Target, the biotin carboxyl carrier protein subunit of acetyl-CoA carboxylase: MTEIKASITGNVWKILVTVGQEVEEDDEVVILESMKMEIPIESPDDGTVAEIRISEGDAVKQGAVLVVLND

Starting nanobody, numbered sequentially along the chain: QVQLQESGGGLVQAGGSLRLSCTTSGFTSSIKILSWFRQAPGEEREFVGAIYAPVDVTYYADSVKGRFTISRDNAKNTFYLQMNSLKTEDTAVYYCAASLRQRISPGEGDYWGQGTQVTVSS

All structures and binding outcomes here were predicted by computation, and none was measured in an assay.

## Step 1: P54T

P54T replaced a proline in the binder's CDR2 that rested against target Q21. Predicted binding was about the same. Threonine kept the contact, suggesting that it did not require the proline ring. The starting design remained the parent, the best design so far.

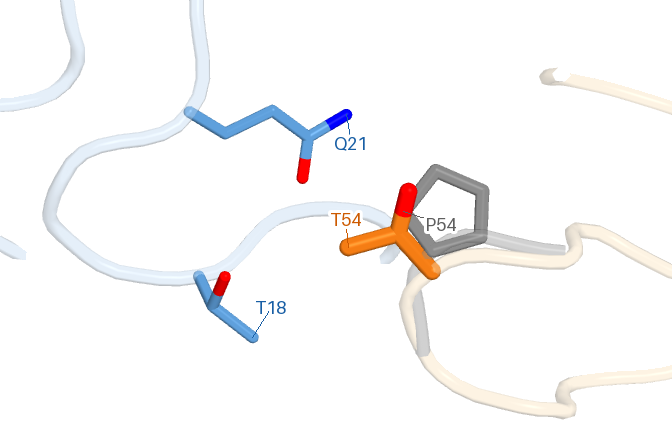
P54T near target T18 and Q21, with the old side chain gray, the new one orange and target residues blue. Only one of the repeated predictions is pictured each time, with dashes for its possible hydrogen bonds; the text follows the consensus of the predictions, so the two can differ.

## Step 2: Y52P+Y59F

In CDR2, Y52 lay against target L16 and hydrogen-bonded to target E28, while Y59 grazed target E38. Y52P+Y59F came out behind in the prediction and was dropped. No reliable pose emerged. Proline may have removed useful aromatic packing or distorted the backbone.

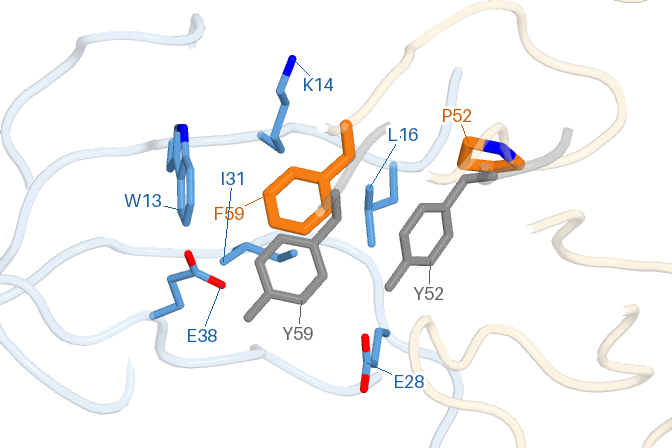
Y52P+Y59F with target W13, K14, L16, E28, I31 and E38.

## Step 3: Y59F

Y59F alone removed the hydroxyl from the tyrosine beside target E38. Predicted affinity held level, and the parent was retained. F59 packed against target W13, K14, L16 and I31 without evident benefit. This pointed to Y52P as the likelier cause of the preceding loss.

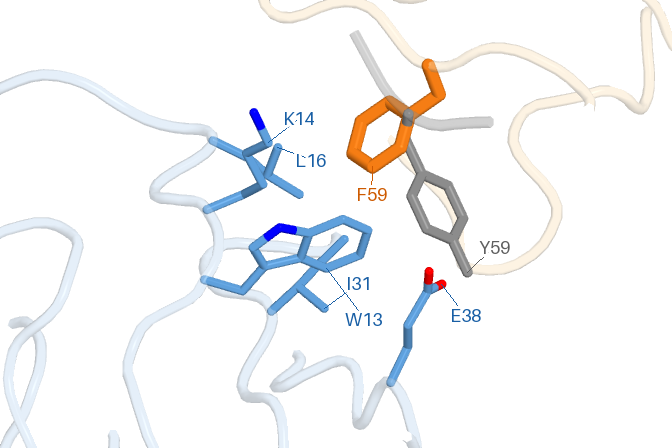
Y59F among target W13, K14, L16, I31 and E38.

## Step 4: R101A

R101A truncated a CDR3 arginine that formed salt bridges with target E24 and D27 and a hydrogen bond to the target E25 backbone. The change was predicted to impair binding and was discarded. The variant could not be placed confidently, plausibly because alanine offered this acidic loop neither charge nor reach.

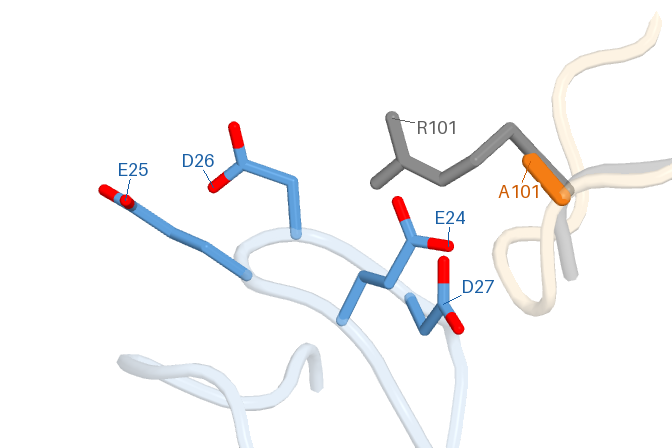
R101A overlaid on the parent's pose, beside target E24, E25, D26 and D27.

## Step 5: Y52F+I104L

Y52F+I104L altered two binder residues near target E28: Y52 hydrogen-bonded to it, and I104 in CDR3 only brushed it. Predicted binding was stronger, and the pair entered the parent.

F52 lost the hydrogen bond but stayed against target L16, while the L104 backbone bonded to E28. Binder R101 stopped packing against target E24. The ring at 52 thus seemed more important than its hydroxyl, although neither change could be credited alone.

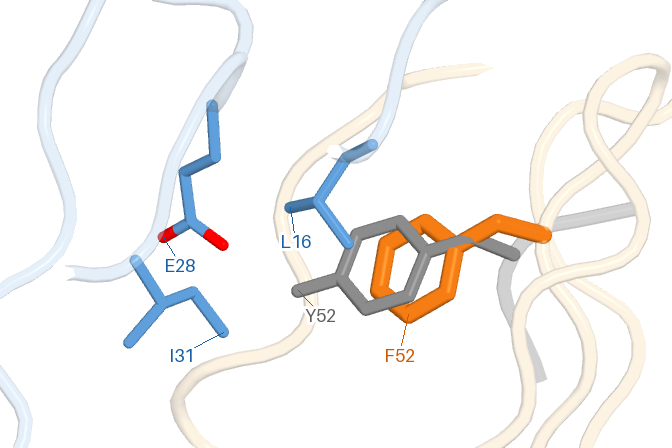
Y52F with target L16, E28 and I31.

## Step 6: Q102N+R103K

In CDR3, Q102 hydrogen-bonded to target Q21 and the backbones of L16 and E28, and lay against D27. Binder R103 bonded to the target D26 backbone, rested on E28 and formed a salt bridge with E42. With Q102N+R103K, predicted affinity rose, and both changes were kept.

The bonds to Q21 and D26 disappeared, the other contacts persisted, and binder R101 again packed against target E24. The smaller side chains may have seated the loop better, but their contributions were not separated here.

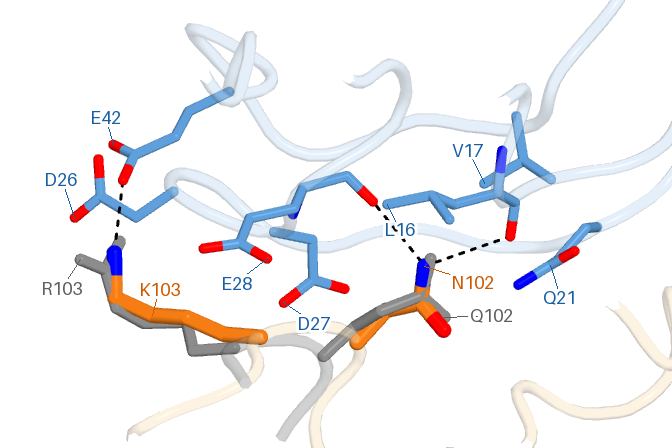
Q102N+R103K amid target L16, Q21, D26, D27, E28 and E42.

## Step 7: K103F

K103F put an aromatic ring in place of the lysine that lay on target E28 and paired with E42. Predicted binding was far weaker, so lysine stayed. There was no dependable pose, but an uncharged ring probably suited these acidic neighbors poorly.

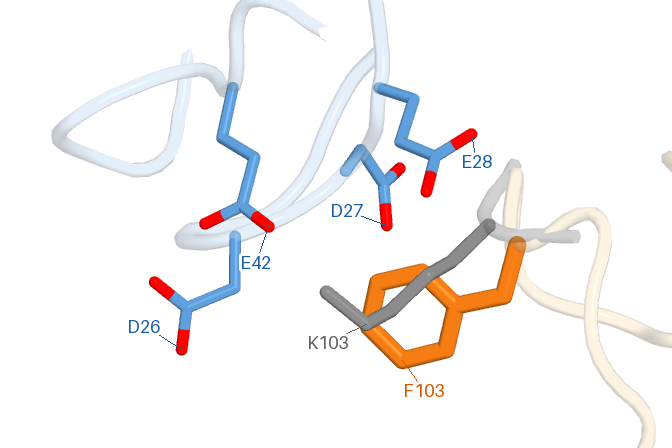
K103F near target D26, D27, E28 and E42.

## Step 8: F52W+V55Y

F52W+V55Y enlarged two CDR2 residues that touched target L16, with V55 also reaching target V17. The variant was much less likely to bind, by the model, and was set aside. Its placement was uncertain. Either larger ring, or both together, may have crowded this hydrophobic patch.

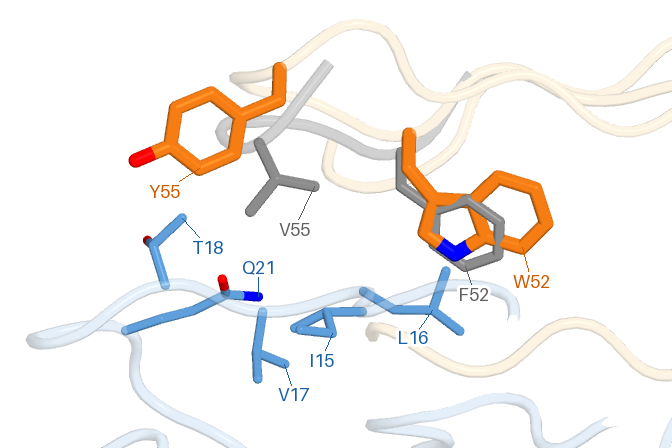
F52W+V55Y beside target I15, L16, V17, T18 and Q21.

## Step 9: P106K

P106K replaced a CDR3 proline that had no persistent contact with the target. It came out ahead in the prediction and became the parent. Lysine made no stable contact either, so the contacts did not explain the gain. Altered loop flexibility or longer-range attraction to the acidic target might have contributed.

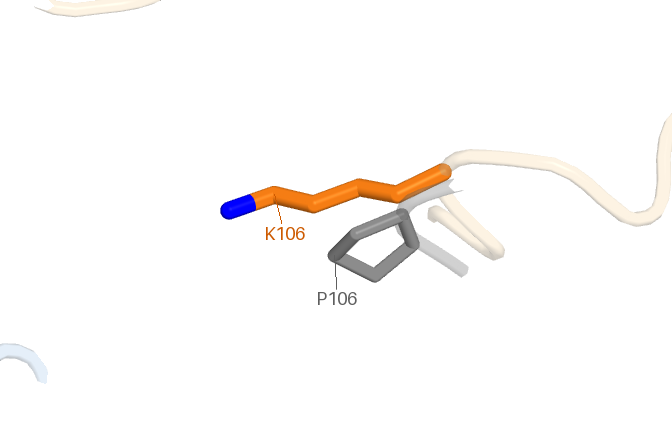
P106K, with no target residue near enough to be drawn.

## Step 10: K32Y

K32Y exchanged a CDR1 lysine that only skimmed target Q21 and E22. Predicted affinity fell, and the change was not kept. Tyrosine touched the same residues just as lightly, leaving no clear structural cause. Losing a positive charge near E22 was one possibility.

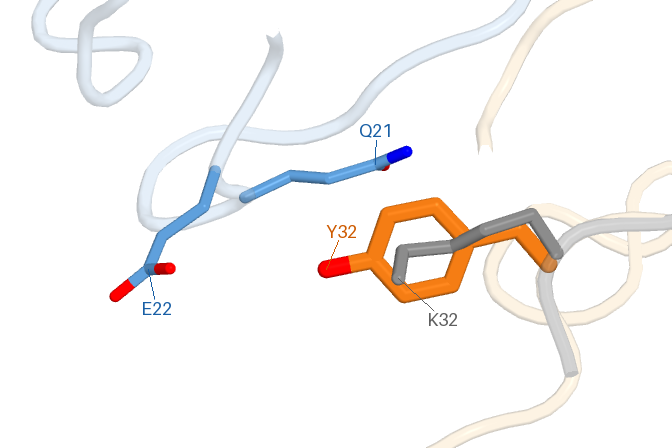
K32Y next to target Q21 and E22.

## Step 11: P54T+N102R

Binder P54 now lightly touched target T18 and Q21, while N102 bonded to the target backbone at L16 and E28 and rested against D27. P54T+N102R came out far behind in the prediction and was rejected. No trustworthy pose was found. Since P54T had been neutral in an earlier parent, the long arginine was the likelier cause.

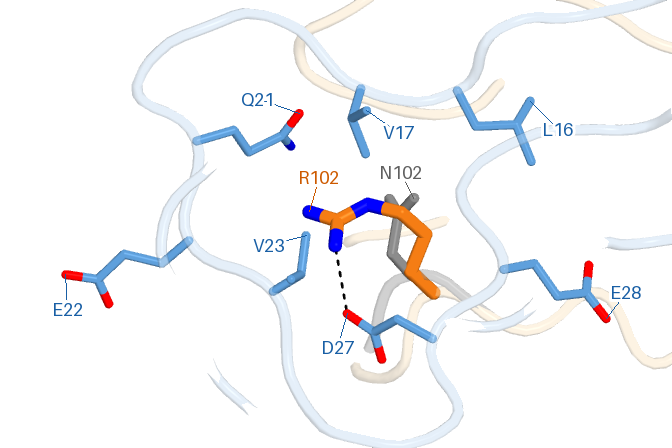
N102R with target L16, Q21, E22, D27 and E28.

## Step 12: V57T

V57T swapped a methyl group for a hydroxyl on a CDR2 valine that contacted target K14 and L16. The change was predicted to improve binding and was carried forward. T57 stayed against K14, gave up L16 and hydrogen-bonded to the target I15 backbone. Threonine probably helped by satisfying a polar group on the strand while keeping nearly the shape of valine.

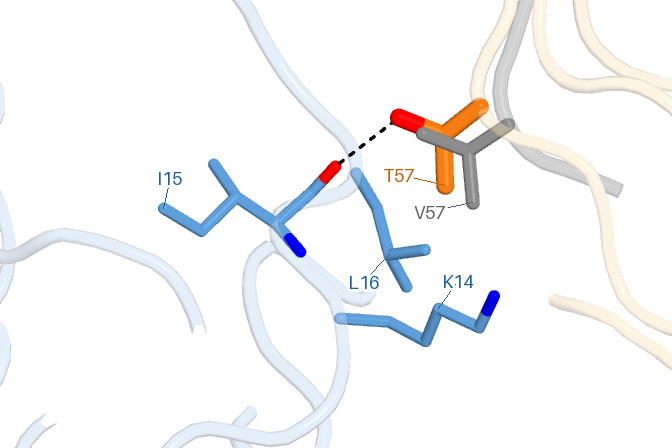
V57T alongside target K14, I15 and L16.

## Step 13: N102I

N102I removed the side-chain amide that bonded to the target backbone at L16 and E28. Predicted binding was weaker, and asparagine was retained. I102 still packed against target D27, and its main chain bonded to D27 and E28. The side-chain hydrogen bonds were gone, however, which likely accounted for the decline.

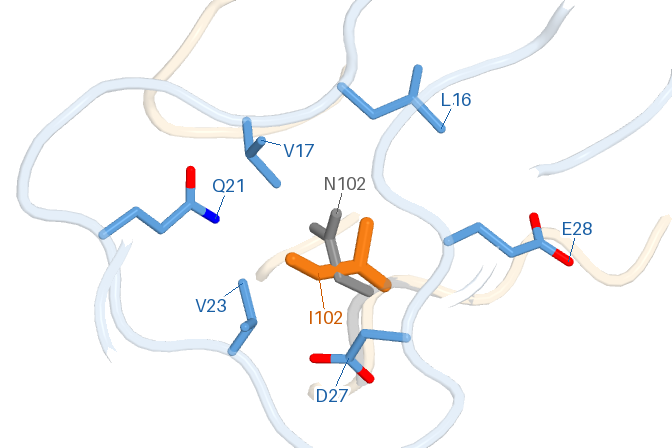
N102I among target L16, V17, Q21, V23, D27 and E28.

## Step 14: N102Y

N102Y placed a large ring where the same asparagine bridged target L16 and E28. Predicted affinity fell sharply, leaving the parent unchanged. The model settled on no clear pose. Although tyrosine can form hydrogen bonds, it was probably too bulky to reproduce those of the short amide.

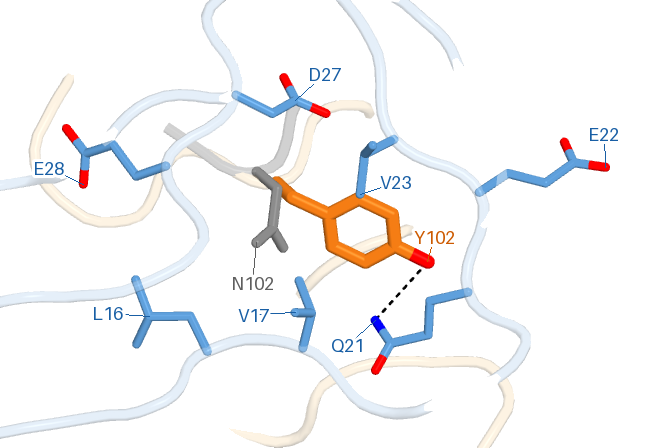
N102Y near target L16, Q21, E22, D27 and E28.

## Step 15: K103R

K103R restored the original arginine where lysine contacted target E28 and E42. Despite the conserved charge, the change was predicted to impair binding greatly and was dropped. R103 lay against target D26 instead, without the E42 salt bridge. Its broader head group may have fitted less readily, suggesting that lysine had contributed to the gain in step 6.

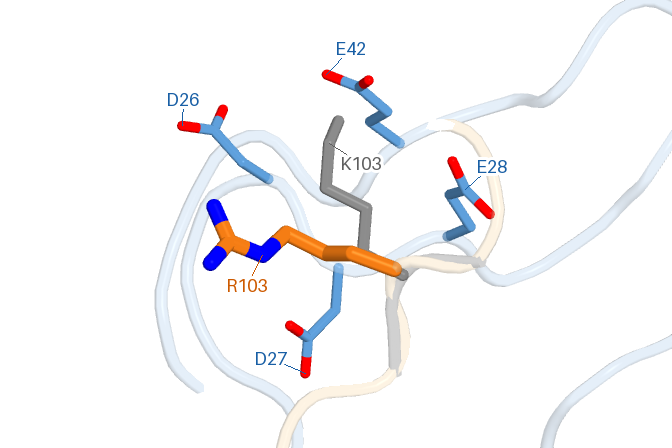
K103R with target D26, D27, E28 and E42.

## Step 16: T57V+K103R

T57V+K103R reverted both the threonine that contacted target K14 and I15 and the lysine that contacted target E28 and E42. By the model, this variant was less likely to bind, and it was not adopted.

V57 lost the bond to I15. R103 this time kept the E28 contact and E42 salt bridge and also bonded to the target D26 backbone. Arginine could therefore reach E42, though perhaps less consistently than lysine. That may explain the milder loss than in step 15, but the contacts did not show why its placement differed.

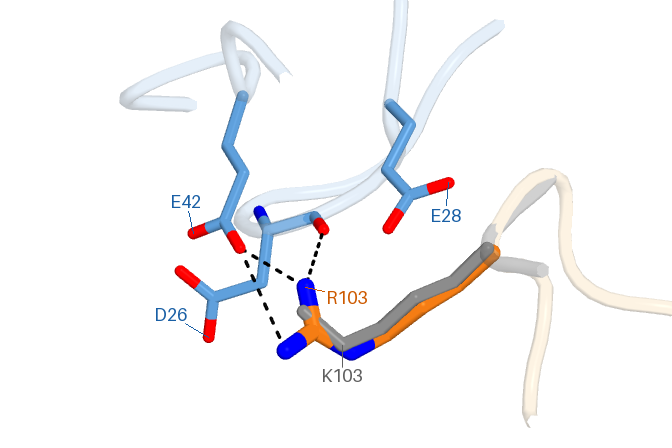
K103R beside target D26, E28 and E42.

## Step 17: K103I

K103I substituted a branched hydrocarbon side chain for the lysine paired with target E42. Predicted binding was much weaker, and the parent stood. No pose could be assigned with confidence. As with phenylalanine, a nonpolar group was probably a poor partner for the surrounding carboxylates.

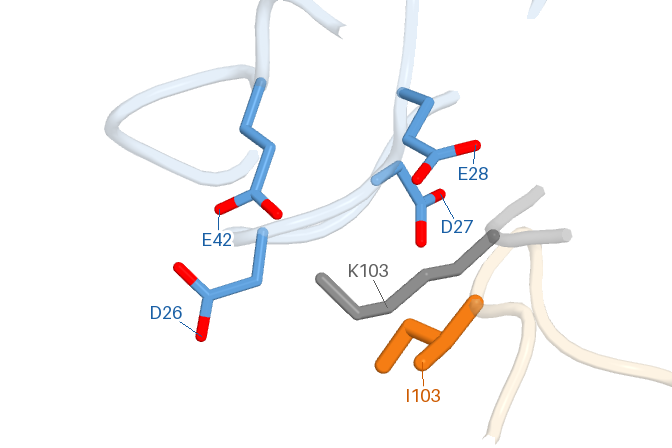
K103I overlaid on the parent's pose, near target D26, D27, E28 and E42.

## The final design

The best design was the parent from step 12, carrying Y52F+V57T+Q102N+R103K+I104L+P106K. It came out far ahead of the starting nanobody in the prediction, with a confidently modelled interface.

Final sequence: QVQLQESGGGLVQAGGSLRLSCTTSGFTSSIKILSWFRQAPGEEREFVGAIFAPVDTTYYADSVKGRFTISRDNAKNTFYLQMNSLKTEDTAVYYCAASLRNKLSKGEGDYWGQGTQVTVSS

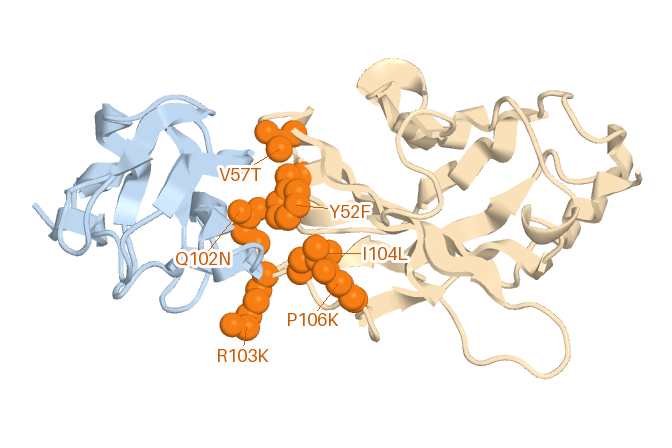
The final complex, with the target pale blue, the binder pale orange and side chains that differ from the start as orange spheres.

## What the predictions favored

Against the target's acidic E24–E28 loop and E42, the predictions favored a positively charged CDR3 with particular side-chain shapes. Binder R101 paired with target E24 and D27, and K103 with target E42, where even arginine fared worse. Between them, the short amide of N102 bonded to the target backbone at L16 and E28. Binder L104 contacted target E28 through its main chain.

Around target K14–T18, the preferred CDR2 combined modest hydrophobic groups, F52 and V55 on target L16, with a small hydroxyl side chain at 57 for the target I15 backbone. The binder's T58 backbone bonded to target K14, and Y59 met target W13, I31 and E38. Binder positions 54 and 59 tolerated threonine and phenylalanine, respectively, in the starting design. Outside the main contacts, lysine was preferred at 32 and 106, possibly for its charge.

The predictions argued against removing the charge at 101 or 103 and against bulky or nonpolar residues at 102. On the less direct evidence of paired changes, they also disfavored proline at 52 and enlarging 52 and 55 together.